# Mutating a Helical Minibinder Against a Plant Ubiquitin-Like Domain-Containing Protein

A glycine lay within a helix at the target site, leaving a shallow spot among larger, mostly nonpolar side chains. The target was a ubiquitin-like domain-containing protein from lamiids, and the binder was an 84-residue design with two helices and a highly charged tail.

Target sequence: MMRMKTQTNGVPRMNGGSAATASNPNEWELRPGGMLVQKRTDEDQIHAPPPTIRVRVKYGSNYHDIYISSQATFGELKKMLTGPTGLHHQDQKLFYKDKERDSKVFLDTVGVKDKSKIVLVEDPISQEKRYIEMKKNAKMERAAKSISEIGLEVDKLAAQVSELESIISKGRKVAEKDVLNLIELLMNQLLKLDGRMY

Starting binder: MSRFDQLRRARRLARRIFRALIARLRRLARSGEGGEAEVIKILADLIPELARLIDLLAEIVQEQFPDDPDDPDDPDDRRRRRRR

In silico complex, binder last:
């Protein structure tokens, strides 16, 4: 039978498999009840999650040690570098073994290991693109808000017209003042829409 | 003629049509003899179409500039977020 290496405590109780290694919350793997219920010496079935590796990132004359899952992507690494470097992740270029690596590439796929060295370079073209995109998005948000507000006012106009239409269907008259007011409200909304087309 | 010139001319024409429509609605509302009812009948037909056009414009603006927050590999439902 197995190796019953006593590697670990079984039931949650013993080691609060939670506590001592707070950064390693593998309670489910730490010998789930199966181990306690039917103890068989298992020796390796309970391996830790993918290891955390230390990657040393050079940015300018500074080095940053980043602890990250060995199965992470370069995009996740860029996000972790935002705090230490102050660079938005989209403005970062990461080079490993002198090749720029795309954000979607996994670290382990290209051989990044513990203590690997990576170079971070700021992307000035990405900064300009992001600024332009941010201004475009803000303009779009203002346009969408204005269109939504115009839609709400037009819905209110539709309800007011429907009310007057009901009065007319009952053989009653509507006041000229009320009709002119609706025309002016409509004109105001159409002018707002025209302003959005500039 | 360039496409830009064509758009500018179409826009000027649309503005003229809009102003003529409003002026006609005002004259009809002031005409007396059932003009108010006639304007309301026209508005009852017109305003729902305008509302539909506005909804279409909102949809076009959303498609032109979809909301893509910050992570290229996190393509949430931009349309649902816009519906808030």
């Amino acid at each position: 039978m197995m190796r019953m290496k006593t590697q670990t405590n079984g039931v949650p109780r013993m080691n609060g498999g939670s506590a001592a290694t707070a950064s390693n919350p593998n309670e489910w793997e730490l010998r789930p009840g199966g181990m306690l219920v039917q103890k068989r010496t298992d020796e390796d079935q309970i391996h830790a999650p993918p290891p955390t590796i230390r990657v040393r990132v050079k940015y300018g004359s500074n080095y940053h040690d980043i602890y990250i899952s060995s199965q992470a992507t370069f995009g996740e690494l860029k996000k972790m570098l935002t705090g230490p470097t102050g660079l938005h992740h989209q403005d970062q270029k990461l080079f490993y073994k002198d090749k720029e690596r795309d954000s979607k590439v996994f670290l382990d796929t290209v051989g990044v290991k513990d203590k690997s060295k990576i170079v971070l370079v700021e992307d000035p073209i990405s900064q300009e693109k992001r600024y332009i995109e941010m201004k475009k998005n803000a303009k779009m948000e203002r346009a969408a808000k204005s269109i939504s507000e115009i839609g709400l006012e037009v819905d209110k106009l539709a309800a007011q017209v429907s009310e007057l239409e009901s009065i007319i269907s009952k053989g009653r008259k509507v006041a000229e003042k009320d009709v002119l007011n609706l025309i002016e409200l409509l004109m105001n909304q159409l002018l707002k829409l025209d302003g959005r087309m500039y | 003629m360039s496409r830009f010139d064509q758009l500018r001319r179409a826009r000027r024409l649309a503005r003229r049509i809009f102003r003529a429509l409003i002026a006609r609605l005002r004259r009809l509302a002031r005409s007396g003899e059932g003009g108010e009812a006639e304007v309301i009948k026209i508005l009852a037909d017109l305003i729902p179409e305008l509302a539909r056009l506005i909804d279409l414009l909102a949809e076009i603006v959303q498609e032109q500039f979809p909301d893509d927050p910050d992570d290229p590999d996190d393509p949430d439902d931009r349309r649902r977020r816009r519906r808030r």

All structures and rankings came from computation, and none was checked by experiment.

At the start, the binder's first helix laid F18, I22 and L25 against target I183, L186, M187 and L190. Its second helix ran from target E176 past the glycine, G151, to M140. Each step mutated the parent, meaning the best binder so far, and was ranked against it.

1. A37F, I47G, L57I and A58M together ranked far lower. In the parent, binder A37 met target I168, binder I47 covered target L157 and A158, and binder L57 and A58 grazed target I147. The variant could not be placed reliably. Glycine may have removed packing and loosened the helix, or the larger replacements for alanine may have crowded the interface.

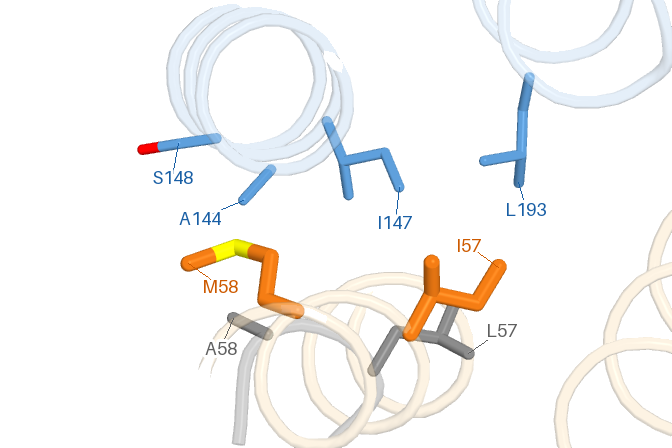
L57I and A58M near target A144, I147, S148 and L193, with old side chains gray, new ones orange and target residues blue. Each close-up shows one of several predicted models, with close polar atoms joined by dashes; the text counts only contacts that most of the models share.

2. With E36I and V61I, the design ranked higher and became the parent. Binder E36 had sat close to the like charge of target E176, whereas I36 rested against that residue and target V174. Binder I61 kept valine's contact with target A144 but lost M140. Elsewhere, binder E33 gained a salt bridge to target K173. Relief of charge repulsion was a plausible cause, although neither mutation was tested alone.

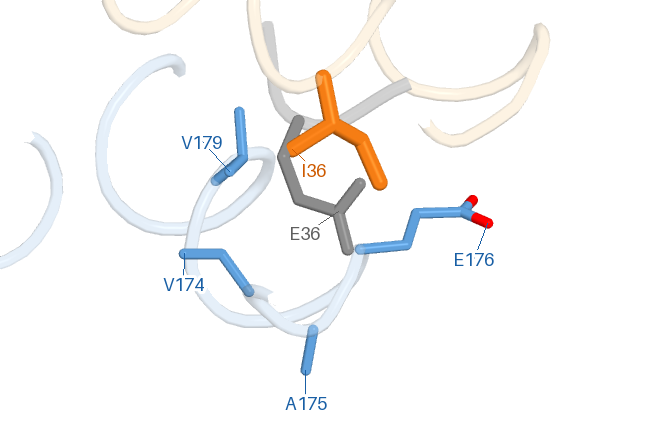
E36I beside target V174, A175, E176 and V179.

3. L25I with R79S ranked much lower. Both leucine and isoleucine at binder position 25 touched target I183, and position 79 had no lasting contact before or after. The binder shifted on the target, perhaps because a side chain branched next to the backbone fitted this helical position poorly. The contacts alone did not explain the drop.

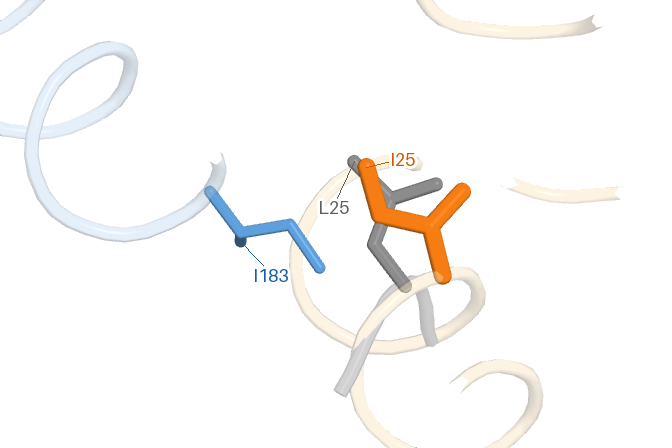
L25I next to target I183.

4. Combining A37I, I40T, L50R and D74N gave a far lower rank. Binder I40 had nestled among target L164, E165, I168, V174 and V179, and binder L50 between target V154 and L190. The other mutated positions had made only glancing contact. No dependable complex emerged, possibly because a hydroxyl and a charge were costly to bury in these largely nonpolar patches.

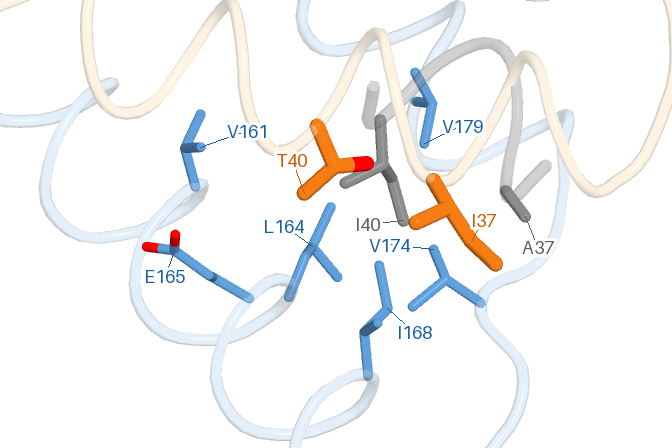
I40T and A37I among target V161, L164, E165, I168, V174 and V179.

5. The variant carrying L43N and P69R also ranked much lower. Binder L43 had leaned on target V161, and binder P69 on target E133, but the new arrangement was uncertain. Asparagine's amide would probably have lacked hydrogen-bond partners beside valine, though losing the loop proline could also have mattered.

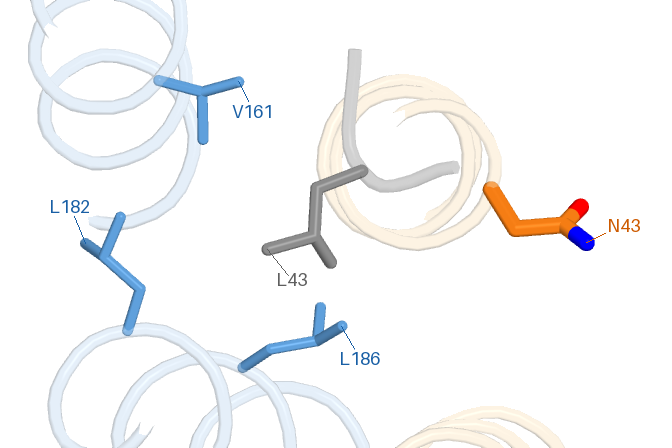
L43N, overlaid on the parent's pose, near target V161, L182 and L186.

6. R30K and R83L left the rank essentially unchanged, so the parent stayed. Although the binder moved, its K30 lay against target L180 as arginine had, suggesting that either long side chain could serve. Binder position 83 formed no stable contact in either design.

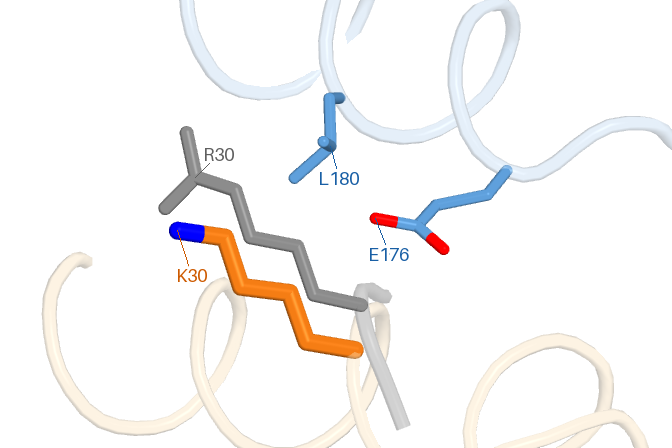
R30K near target E176 and L180.

7. D77A with R84Q ranked about level with the parent and was not kept. Neither original tail residue had engaged the target steadily. In the altered pose, binder A77 just brushed target F106, while binder Q84 remained free.

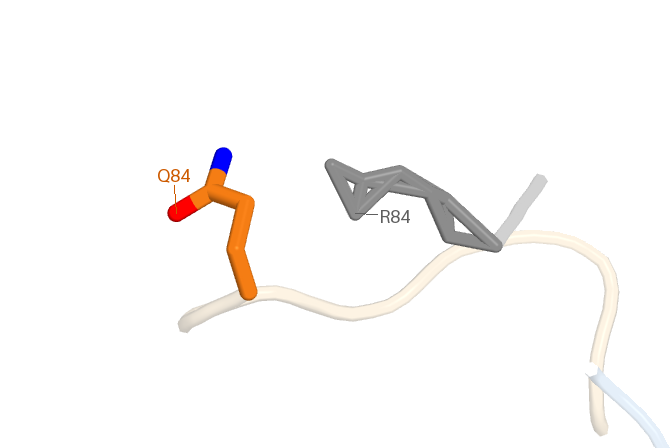
R84Q, with the parent overlaid on the new pose and no target residue close enough to draw.

8. After I54S and R82N, the design ranked far lower. Binder I54 had covered target G151 and V154, whereas binder R82 had no regular partner. The variant's placement was unreliable. Because glycine offers no side chain, the binder probably had to supply the nonpolar bulk here, and serine was too small and polar.

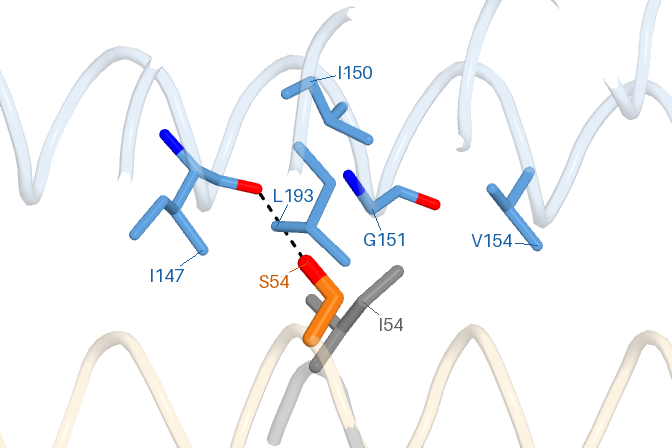
I54S facing target I147, I150, G151, V154 and L193.

9. L25R, I40V, Q64F and F65R ranked higher, and all were carried into the new parent. Binder R25 retained target I183, added M187 and formed a salt bridge with E184. Arginine can suit such a border, with its hydrocarbon stem on nonpolar residues and its tip near an acid. Binder V40 kept isoleucine's partners except target V174, binder F64 met target M140 as glutamine had, and binder R65 gave up phenylalanine's contacts with target M140, E141 and A144. The pose also changed: binder R11 hydrogen-bonded to the backbone of target M197, binder A14 and I17 reached target M197 and L190 respectively, and binder R15 lost its salt bridge to target D194. The gain could not be assigned to any single mutation.

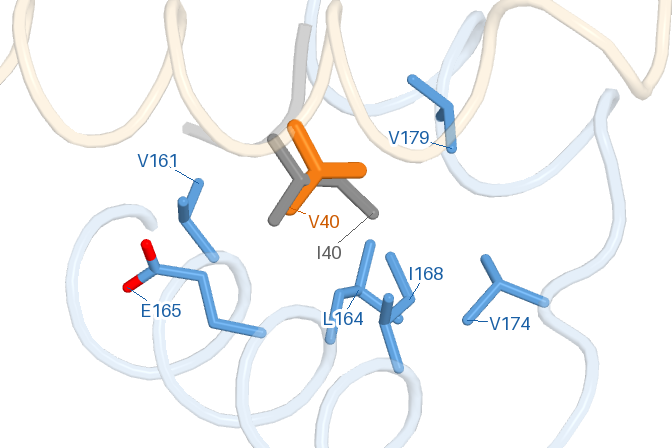
I40V among target V161, L164, E165, I168, V174 and V179.

10. A23R and R82A made little difference to the rank and were set aside. Neither binder position held a persistent contact before or after. Binder A14 lost touch with target M197, apparently at little cost.

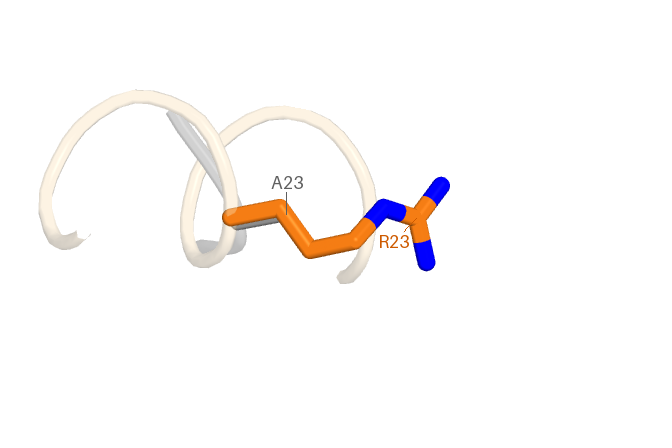
A23R, with no target residue near enough to show.

11. Together, R11I, L21Y, L53W and I61W ranked much lower. In the parent, binder R11 met target M197, binder L21 met target L186 and M187, and binder L53 met target L193. Binder I61 fitted against target A143, A144 and I147. No trustworthy pose was found. The large aromatic rings may have overfilled these spaces, and isoleucine could not offer arginine's side-chain hydrogen bonding.

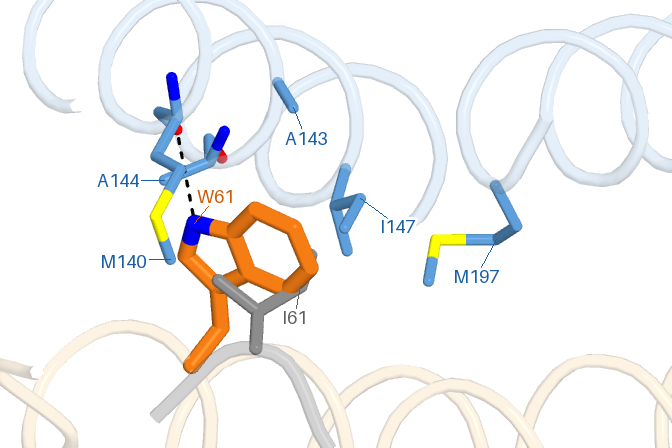
I61W near target M140, A143, A144, I147 and M197.

12. A far lower rank followed R11P, L21V, I22V and L28E. Binder L28 had rested on target V179 and L180, and binder I22 had only skimmed target M187, while R11 and L21 made the contacts just described. The new interface could not be modelled with confidence. Proline may have distorted the first helix, the valines may have fallen short, or glutamate may have brought charge onto a nonpolar patch.

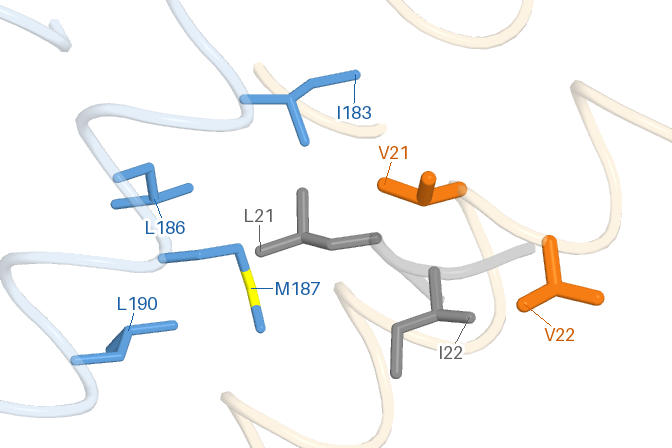
L21V and I22V beside target I183, L186, M187 and L190.

13. R9I with R19A ranked roughly the same, and the parent was retained. Old and new side chains alike lacked steady target contacts, consistent with these first-helix positions lying outside the interface.

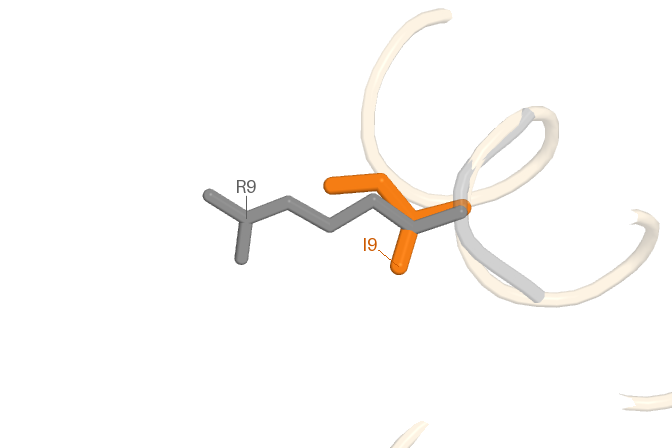
R9I, with no target residue within drawing distance.

14. The pair R24F and L50G ranked far lower. Binder R24 had lightly touched target I183, and binder L50 had sat against target V154. The variant had no reliable placement. Glycine plausibly left a cavity and weakened the second helix, although an effect of the phenylalanine could not be excluded.

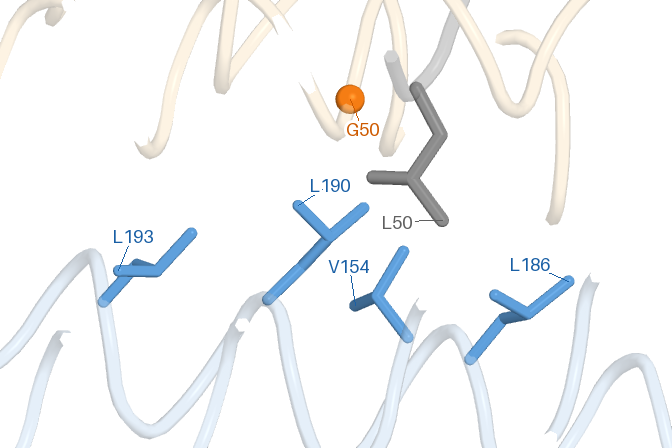
L50G near target V154, L186, L190 and L193.

15. With I54V and D76E, the rank held about even, and neither mutation was adopted. Binder V54 kept target G151 and L193 but lost V154, while binder position 76 stayed unengaged. Elsewhere, binder I47 gained target V161 and binder A14 lost target M197. Compared with serine in step 8, valine suggested that position 54 could shrink a little if it stayed hydrophobic.

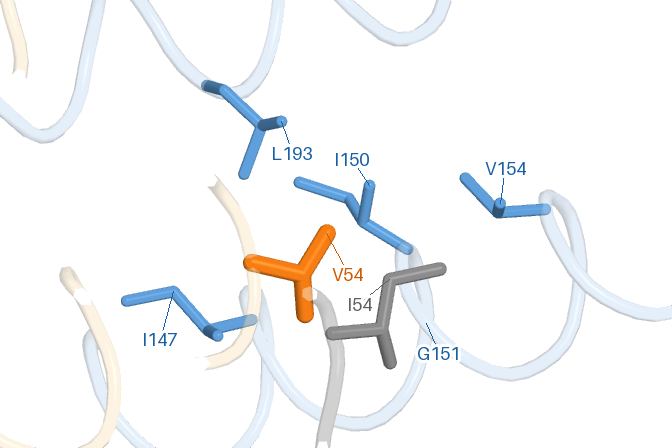
I54V facing target I147, I150, G151, V154 and L193.

The best design came from step 9 and carried L25R, E36I, I40V, V61I, Q64F and F65R. It ranked far higher than the start, and its interface was predicted with confidence.

Final binder: MSRFDQLRRARRLARRIFRALIARRRRLARSGEGGIAEVVKILADLIPELARLIDLLAEIIQEFRPDDPDDPDDPDDRRRRRRR

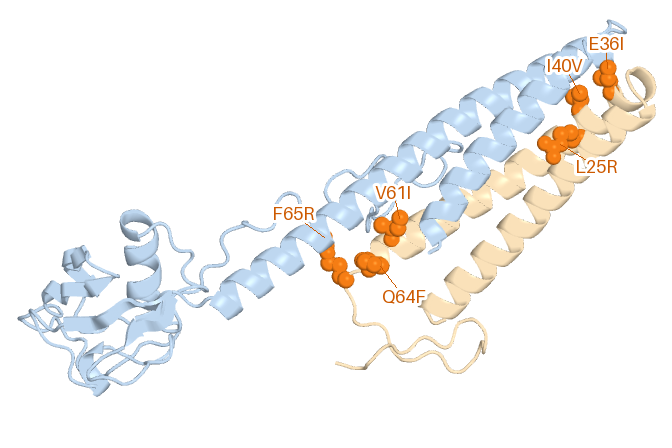
The final complex, with the target pale blue, the binder pale orange and side chains that differ from the start as orange spheres.

Against this target, the predictions favored a long nonpolar stripe on the binder's second helix. Binder I36, V39 and V40 covered the region around target I168, V174 and V179, and binder L43, I47 and L50 met target V161, A158 and V154. Isoleucine or valine at binder position 54 covered target G151, binder L53 and L57 met target L193, and binder I61 and F64 reached target A144 and M140. On the first helix, hydrophobic I17, F18, L21 and L28 lined the target from V179 to L191, while arginines at 11 and 25 reached the target's M197 backbone and E184.

The predictions disfavored variants with an acid beside target E176, with glycine, proline or polar residues in the nonpolar faces, or with large aromatics in already occupied spaces. Each of these patterns was inferred from mutations made in groups. The binder's charged tail and its helix positions outside the interface appeared tolerant, but offered no predicted gain.